# Side-chain chemistry at a nanobody interface with RegX3

A protein surface that places exposed hydrophobic groups beside positive charges poses a double problem: a binder must cover the greasy groups without stripping water from the charges and leaving them unpaired. The bacterial sensory transduction protein RegX3 presented such a site, built from helices and an adjoining loop. All structures and binding outcomes described here were computational predictions, and none was measured.

Target sequence: MGPPRVLIVEDEPNIVLSLEFLMKKAGLETEVVRDGRAALARLDGEPADVVILDLMLPGVDGFEILRELRSRPGWSQTRVVVLTARGRQNERERGLELGADDYVTKPFSTRELLERVKALLAGGADG

Starting nanobody: QVQLVESGGGLVQPGGSLRLSCVASGFSISSSDVLILGWFRQAPGKEREGLSLIDILDGGFTSYSDSVKGRFTISRDNAKNTVYLQMNSLKPEDTAVYYCLAIRFIRGWDEYYWGQGTQVTVSS

A model of the two together, with the target as the first chain:
Amino acid sequence: MGPPRVLIVEDEPNIVLSLEFLMKKAGLETEVVRDGRAALARLDGEPADVVILDLMLPGVDGFEILRELRSRPGWSQTRVVVLTARGRQNERERGLELGADDYVTKPFSTRELLERVKALLAGGADG
Amino acid sequence: QVQLVESGGGLVQPGGSLRLSCVASGFSISSSDVLILGWFRQAPGKEREGLSLIDILDGGFTSYSDSVKGRFTISRDNAKNTVYLQMNSLKPEDTAVYYCLAIRFIRGWDEYYWGQGTQVTVSS
Repeated sequence: MGPPRVLIVEDEPNIVLSLEFLMKKAGLETEVVRDGRAALARLDGEPADVVILDLMLPGVDGFEILRELRSRPGWSQTRVVVLTARGRQNERERGLELGADDYVTKPFSTRELLERVKALLAGGADG
Repeated sequence: QVQLVESGGGLVQPGGSLRLSCVASGFSISSSDVLILGWFRQAPGKEREGLSLIDILDGGFTSYSDSVKGRFTISRDNAKNTVYLQMNSLKPEDTAVYYCLAIRFIRGWDEYYWGQGTQVTVSS
């Protein structure tokens, strides 16, 4: 059993770099996908423990990725945090309705996002 | 007003060494708002690559990419407000523009500050 795996679906280089650093420091493994079509294809592979999903990816409906993820039995235990833009409250609500476990608005603190990810990983262990 | 300035790049022979400096102004690299200091590079036609990072608040925890581990060393001098990258055993594959990065937690979120870069060329 390896360390928990985080799939980061995000094309902004600064966000990816900071998330990778802090998550590696926390003992998590990361995999990055920067393209929505690659993200959809990645769902055919081994499930991650957490997905951080940027709804703001250009040219791809982030809600489609979320729906596809939630339609896959292998990904049923995967926790999802969506990233949204400030001022897009209905996207936040829709993401949660479609099965996201949490949301974060940009701009954000990567330390706070890391703590949310750790909480999601720990919460599955206890009731 | 916030600025990172890299220096120390240039032409070097394979097997040689260079020391890059990144001087920060407009903030202290030891301030509690600084999360990460680091070095990155980008070669023509290649993806941007993180080389080494320091988590300032957590005792200076460092990370190195596999491509440079054992050859490159990140360090800092708080009194000079400077981050260094000592590069030894240089190879032609190390040819790239090298960038300094600071990530600061300001106004409730992360802000990213990049230098303009310094060219390193490893060639006979």

Residues were numbered sequentially along each chain, without an antibody numbering scheme. In the starting model, the binder's CDR1 and CDR2 loops faced target F21, L22, K25 and R111. CDR3 followed the target from P107 to T110 and reached N14 and S18, while framework residues covered target L17. Each variant was made from, and compared with, the best design so far, called the reference.

## 1. D58->A

The change D58->A in CDR2 appeared to impair predicted binding. Binder D58 had rested against target K25 and formed a salt bridge with it. Alanine has neither the charge nor the reach to do this, which probably accounted for the loss, although the variant could not be placed reliably on the target. The starting design remained the reference.

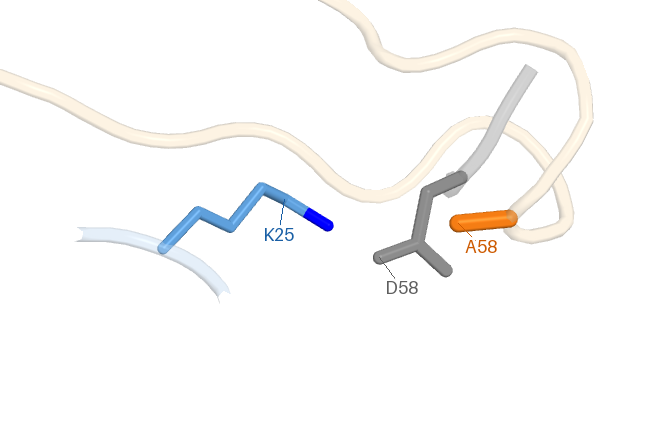
Binder D58->A beside target K25, with the old side chain in gray, the new one in orange and the target in blue. Each close-up shows one of several predicted models, with close polar atoms joined by dashes; the text goes by what most predictions agree on, which may be fewer bonds.

## 2. D58->R

Once D58->R was introduced, the nanobody became a far weaker binder in the prediction. Its modelled position was too uncertain to assign new contacts. Arginine would both remove the partner of target K25 and bring positive charge toward an already basic patch, so repulsion plausibly made it costlier than alanine. The aspartate was kept.

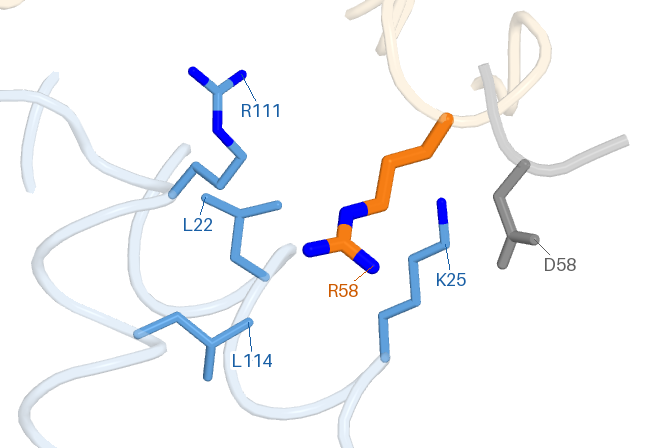
Binder D58->R with target L22, K25, R111 and L114.

## 3. W109->Q

The binder was changed by W109->Q in CDR3, and what followed was impairment of computed binding. The tryptophan had lain against P107 and F108 in the target loop. No dependable arrangement emerged for the variant, but a flexible, polar glutamine seemed a poor substitute for a broad indole against these nonpolar rings. The change was discarded.

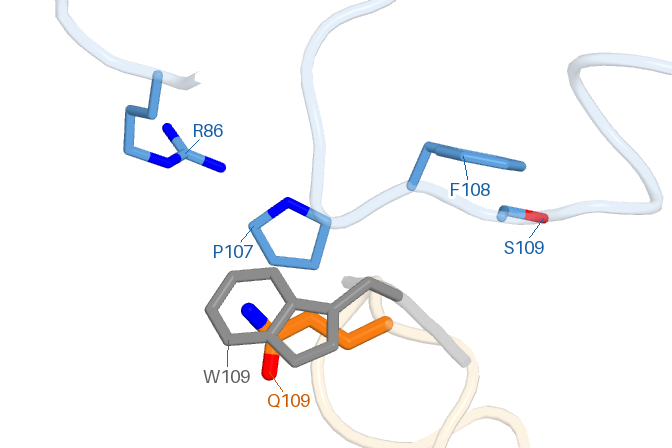
Binder W109->Q, superimposed on the reference pose, with target R86, P107, F108 and S109.

## 4. L35->D and L53->M

Together, L35->D in CDR1 and L53->M in CDR2 appeared to improve predicted binding. Binder L35 had simply leaned on target R111, whereas D35 kept that contact and added a salt bridge. Binder M53 met target F21, as the leucine had. A polar partner for the arginine may have helped, as may the fit of flexible methionine against the ring, but neither change was tested alone. Both entered the new reference.

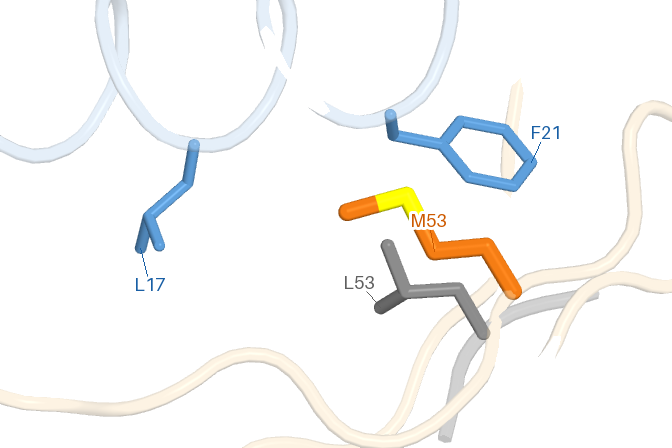
Binder L53->M with target L17 and F21.

## 5. F105->Y

With F105->Y introduced in CDR3, the nanobody was predicted to be neither appreciably tighter nor weaker. The tyrosine preserved the phenylalanine's contact with target S109 and also reached target E112, forming a hydrogen bond. Such a bond can merely replace bonds to water, which may explain why it brought no clear gain. The reference retained F105.

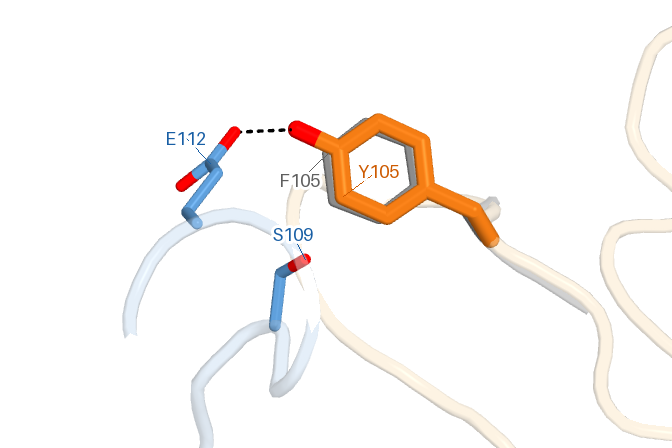
Binder F105->Y with target S109 and E112.

## 6. D58->V

The binder was changed by D58->V, and the modelled result was impaired binding. Valine still touched target K25 but could not form the salt bridge. Elsewhere, binder F61 gained contact with target F21, and binder W114 lost contact with target L17. Taken with the alanine and arginine variants, this suggested that position 58 needed negative charge as well as contact. The reference was unchanged.

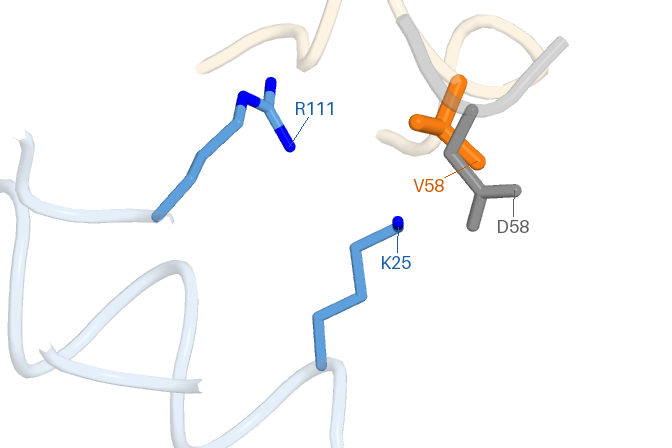
Binder D58->V with target K25 and R111.

## 7. M53->F and W109->D

The pair M53->F and W109->D appeared to weaken computed binding. Binder F53 maintained the contact with target F21. In the reference, W109 had covered target R86, P107 and F108, but D109 only grazed the latter two. The backbone hydrogen bond between binder D110 and target F108 also disappeared, although binder L101 gained contact with target L17 and binder Y112 bonded to the backbone of target N14.

Loss of the indole was a likely contributor, given variant 3, but the phenylalanine's share could not be separated. Neither change was kept.

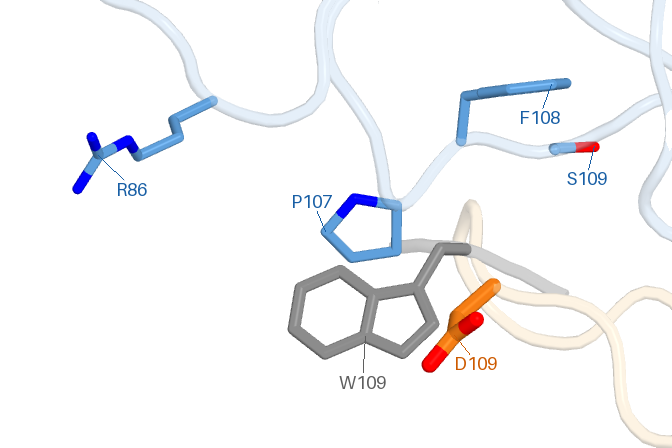
Binder W109->D with target R86, P107, F108 and S109.

## 8. Y112->L

Once Y112->L was introduced in CDR3, predicted binding became far weaker. The tyrosine had sat against target N14 and hydrogen-bonded to target S18, whereas the leucine variant yielded no trustworthy binding geometry. Leucine lacks both the flat ring and the hydroxyl that seemed to suit this polar stretch of helix, and either loss could have mattered. Y112 stayed.

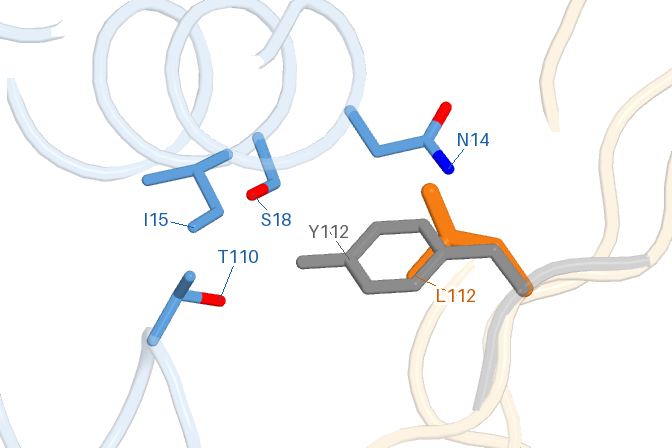
Binder Y112->L, superimposed on the reference pose, with target N14, I15, S18 and T110.

## 9. F61->W

The binder was changed by F61->W in CDR2, and what followed was enhancement of predicted binding. Phenylalanine had contacted only target K25, while tryptophan spanned both K25 and F21. These residues lay one helical turn apart, and the larger ring probably covered the continuous nonpolar surface formed by the phenyl group and the lysine's hydrocarbon stem. This variant became the reference.

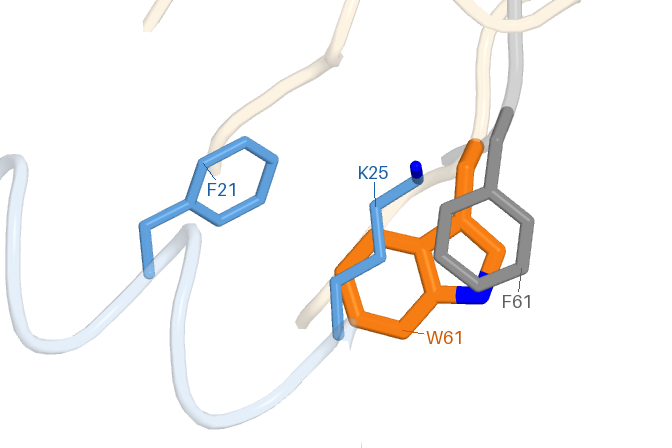
Binder F61->W with target F21 and K25.

## 10. I36->Q and M53->F

Combining I36->Q in CDR1 with M53->F appeared to impair modelled binding severely. Binder I36 had nestled against target F21 and L22, but glutamine only brushed S18 and L22. Position 53 still met F21, and binder Y112 lost its hydrogen bond to target S18. Placing an amide at a hydrophobic patch was a plausible cause, although F53, never tested alone, could have contributed. Both changes were dropped.

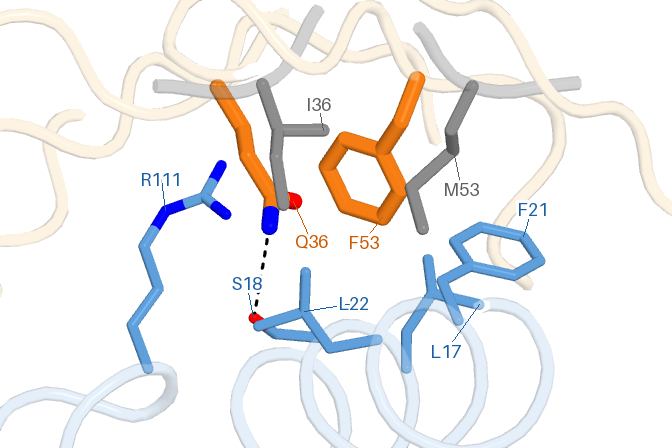
Binder I36->Q and M53->F with target L17, S18, F21, L22 and R111.

## 11. D35->G

Once D35->G was introduced, the nanobody became a tighter binder by prediction. The aspartate's side-chain contact and salt bridge with target R111 gave way to a hydrogen bond from the binder's backbone to the same residue. Binder Y112 lost its bond to target S18 here too.

Glycine's conformational freedom may have let the main chain engage the arginine without the cost of desolvating a carboxylate. Whatever the cause, position 35 did not require a charge. The G35 variant became the reference.

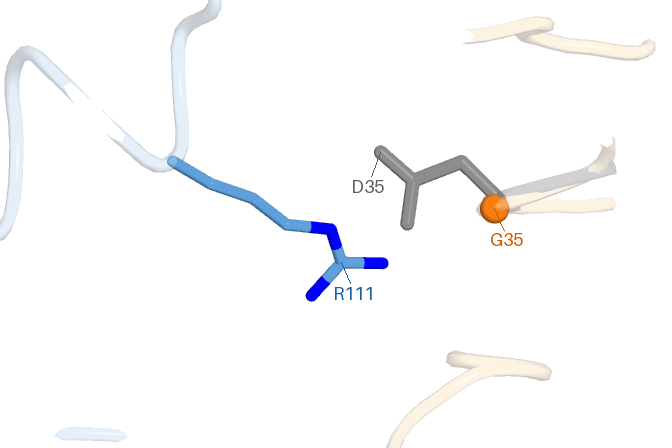
Binder D35->G with target R111.

## 12. D55->W

The binder was changed by D55->W in CDR2, and a large impairment of computed binding followed. D55 had touched target F21 and K25 while forming salt bridges with K25 and R111. The variant's placement was unresolved, but a bulky neutral ring would leave those charges less well compensated and might crowd the space between them. The reference kept D55.

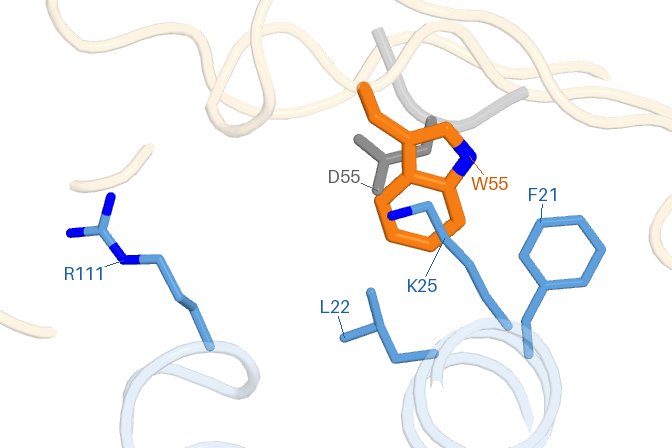
Binder D55->W with target F21, L22, K25 and R111.

## 13. D110->M

The change D110->M in CDR3 appeared to weaken predicted binding greatly. Binder D110 had lain against target S109 and T110, hydrogen-bonding to both the side chain and backbone of T110, while its own backbone paired with that of target F108. No reliable complex was obtained with methionine, whose side chain presumably could not sustain this polar network. The change was rejected.

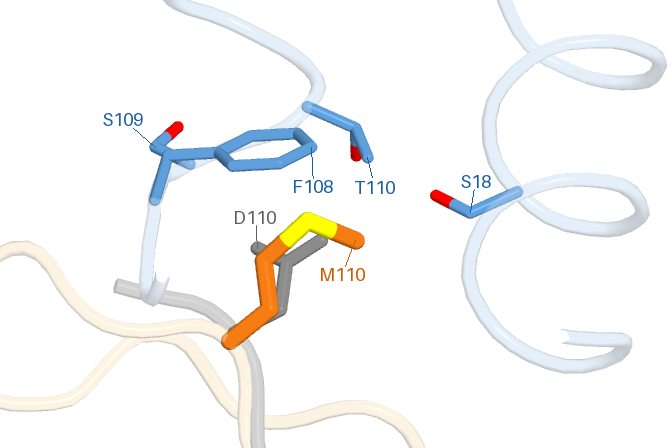
Binder D110->M, superimposed on the reference pose, with target S18, F108, S109 and T110.

## 14. W61->V and F105->V

Once W61->V and F105->V were introduced, the nanobody became a far weaker binder in the model. W61 had covered target F21 and K25, but V61 scarcely reached K25. F105, which in this reference lay against target R111, gave way to a valine with no persistent target contact. Binder L101 also lost contact with target L17, while binder Y112 regained its bond to target S18. The valines were probably too short to replace the rings, though the loss could not be apportioned between them. Neither was retained.

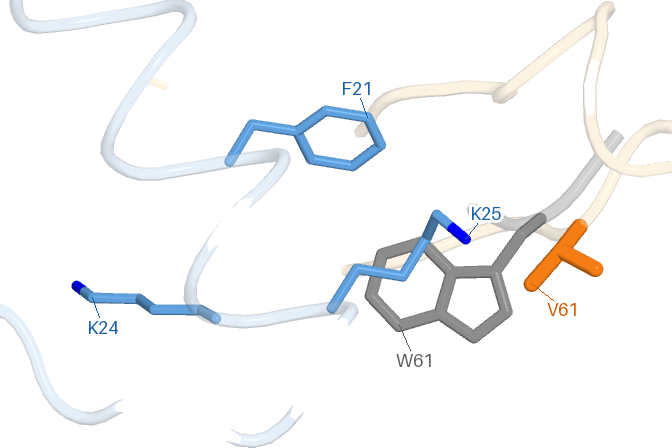
Binder W61->V with target F21, K24 and K25.

## 15. I103->L

The binder was changed by I103->L in CDR3, and what followed was severe impairment of predicted binding. Isoleucine had made only glancing contact with target L17 and S18, and leucine skimmed S18 alone. Binder Y112 again recovered its bond to target S18. These contacts did not explain so large an effect; one possibility was that the beta-branched isoleucine supported the shape of CDR3. I103 was kept.

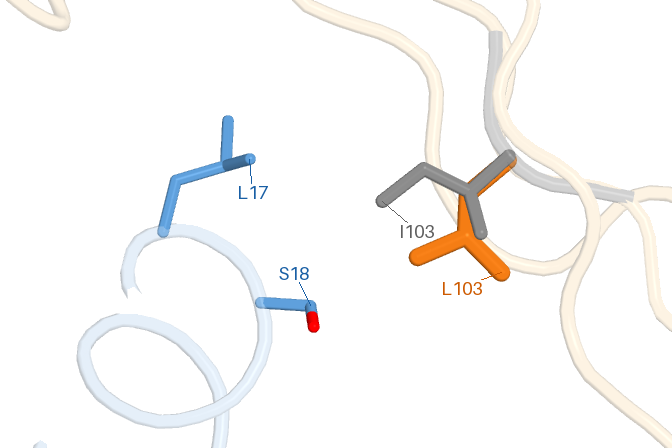
Binder I103->L with target L17 and S18.

## The resulting design and the needs of the site

The best design was variant 11, which differed from the start by L35->G, L53->M and F61->W. Its interface was modelled with confidence, and its predicted binding was far better than that of the starting nanobody.

Final sequence: QVQLVESGGGLVQPGGSLRLSCVASGFSISSSDVGILGWFRQAPGKEREGLSMIDILDGGWTSYSDSVKGRFTISRDNAKNTVYLQMNSLKPEDTAVYYCLAIRFIRGWDEYYWGQGTQVTVSS

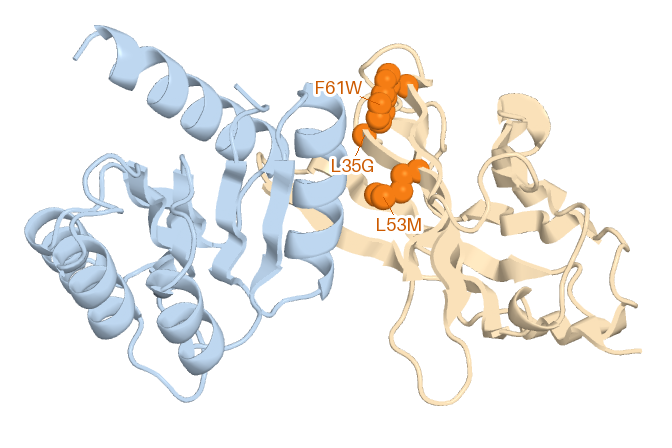
The whole final complex, with the target in pale blue, the binder in pale orange and the side chains that differ from the start as orange spheres.

At the basic patch formed by target K25 and R111, the predictions favored aspartate at binder positions 55 and 58. At position 35 they preferred glycine, which met R111 through its backbone. Around target F21 and L22 they favored nonpolar cover from binder I36 and a large aromatic ring at 61, accompanied by M53, whose separate value was not established.

Along CDR3, the predictions favored tryptophan at 109 against target P107 and F108, a hydrogen-bonding aspartate at 110 against target T110, and tyrosine at 112 beside target N14 and S18. They also supported keeping isoleucine at 103 and, less certainly, an aromatic ring at 105.

They disfavored neutralizing or reversing the charges that faced target K25, disrupting the network around binder D110, and replacing the large interface rings with smaller or polar groups. An added hydrogen bond did not ensure better predicted binding, and even an exchange of isoleucine for leucine could be costly.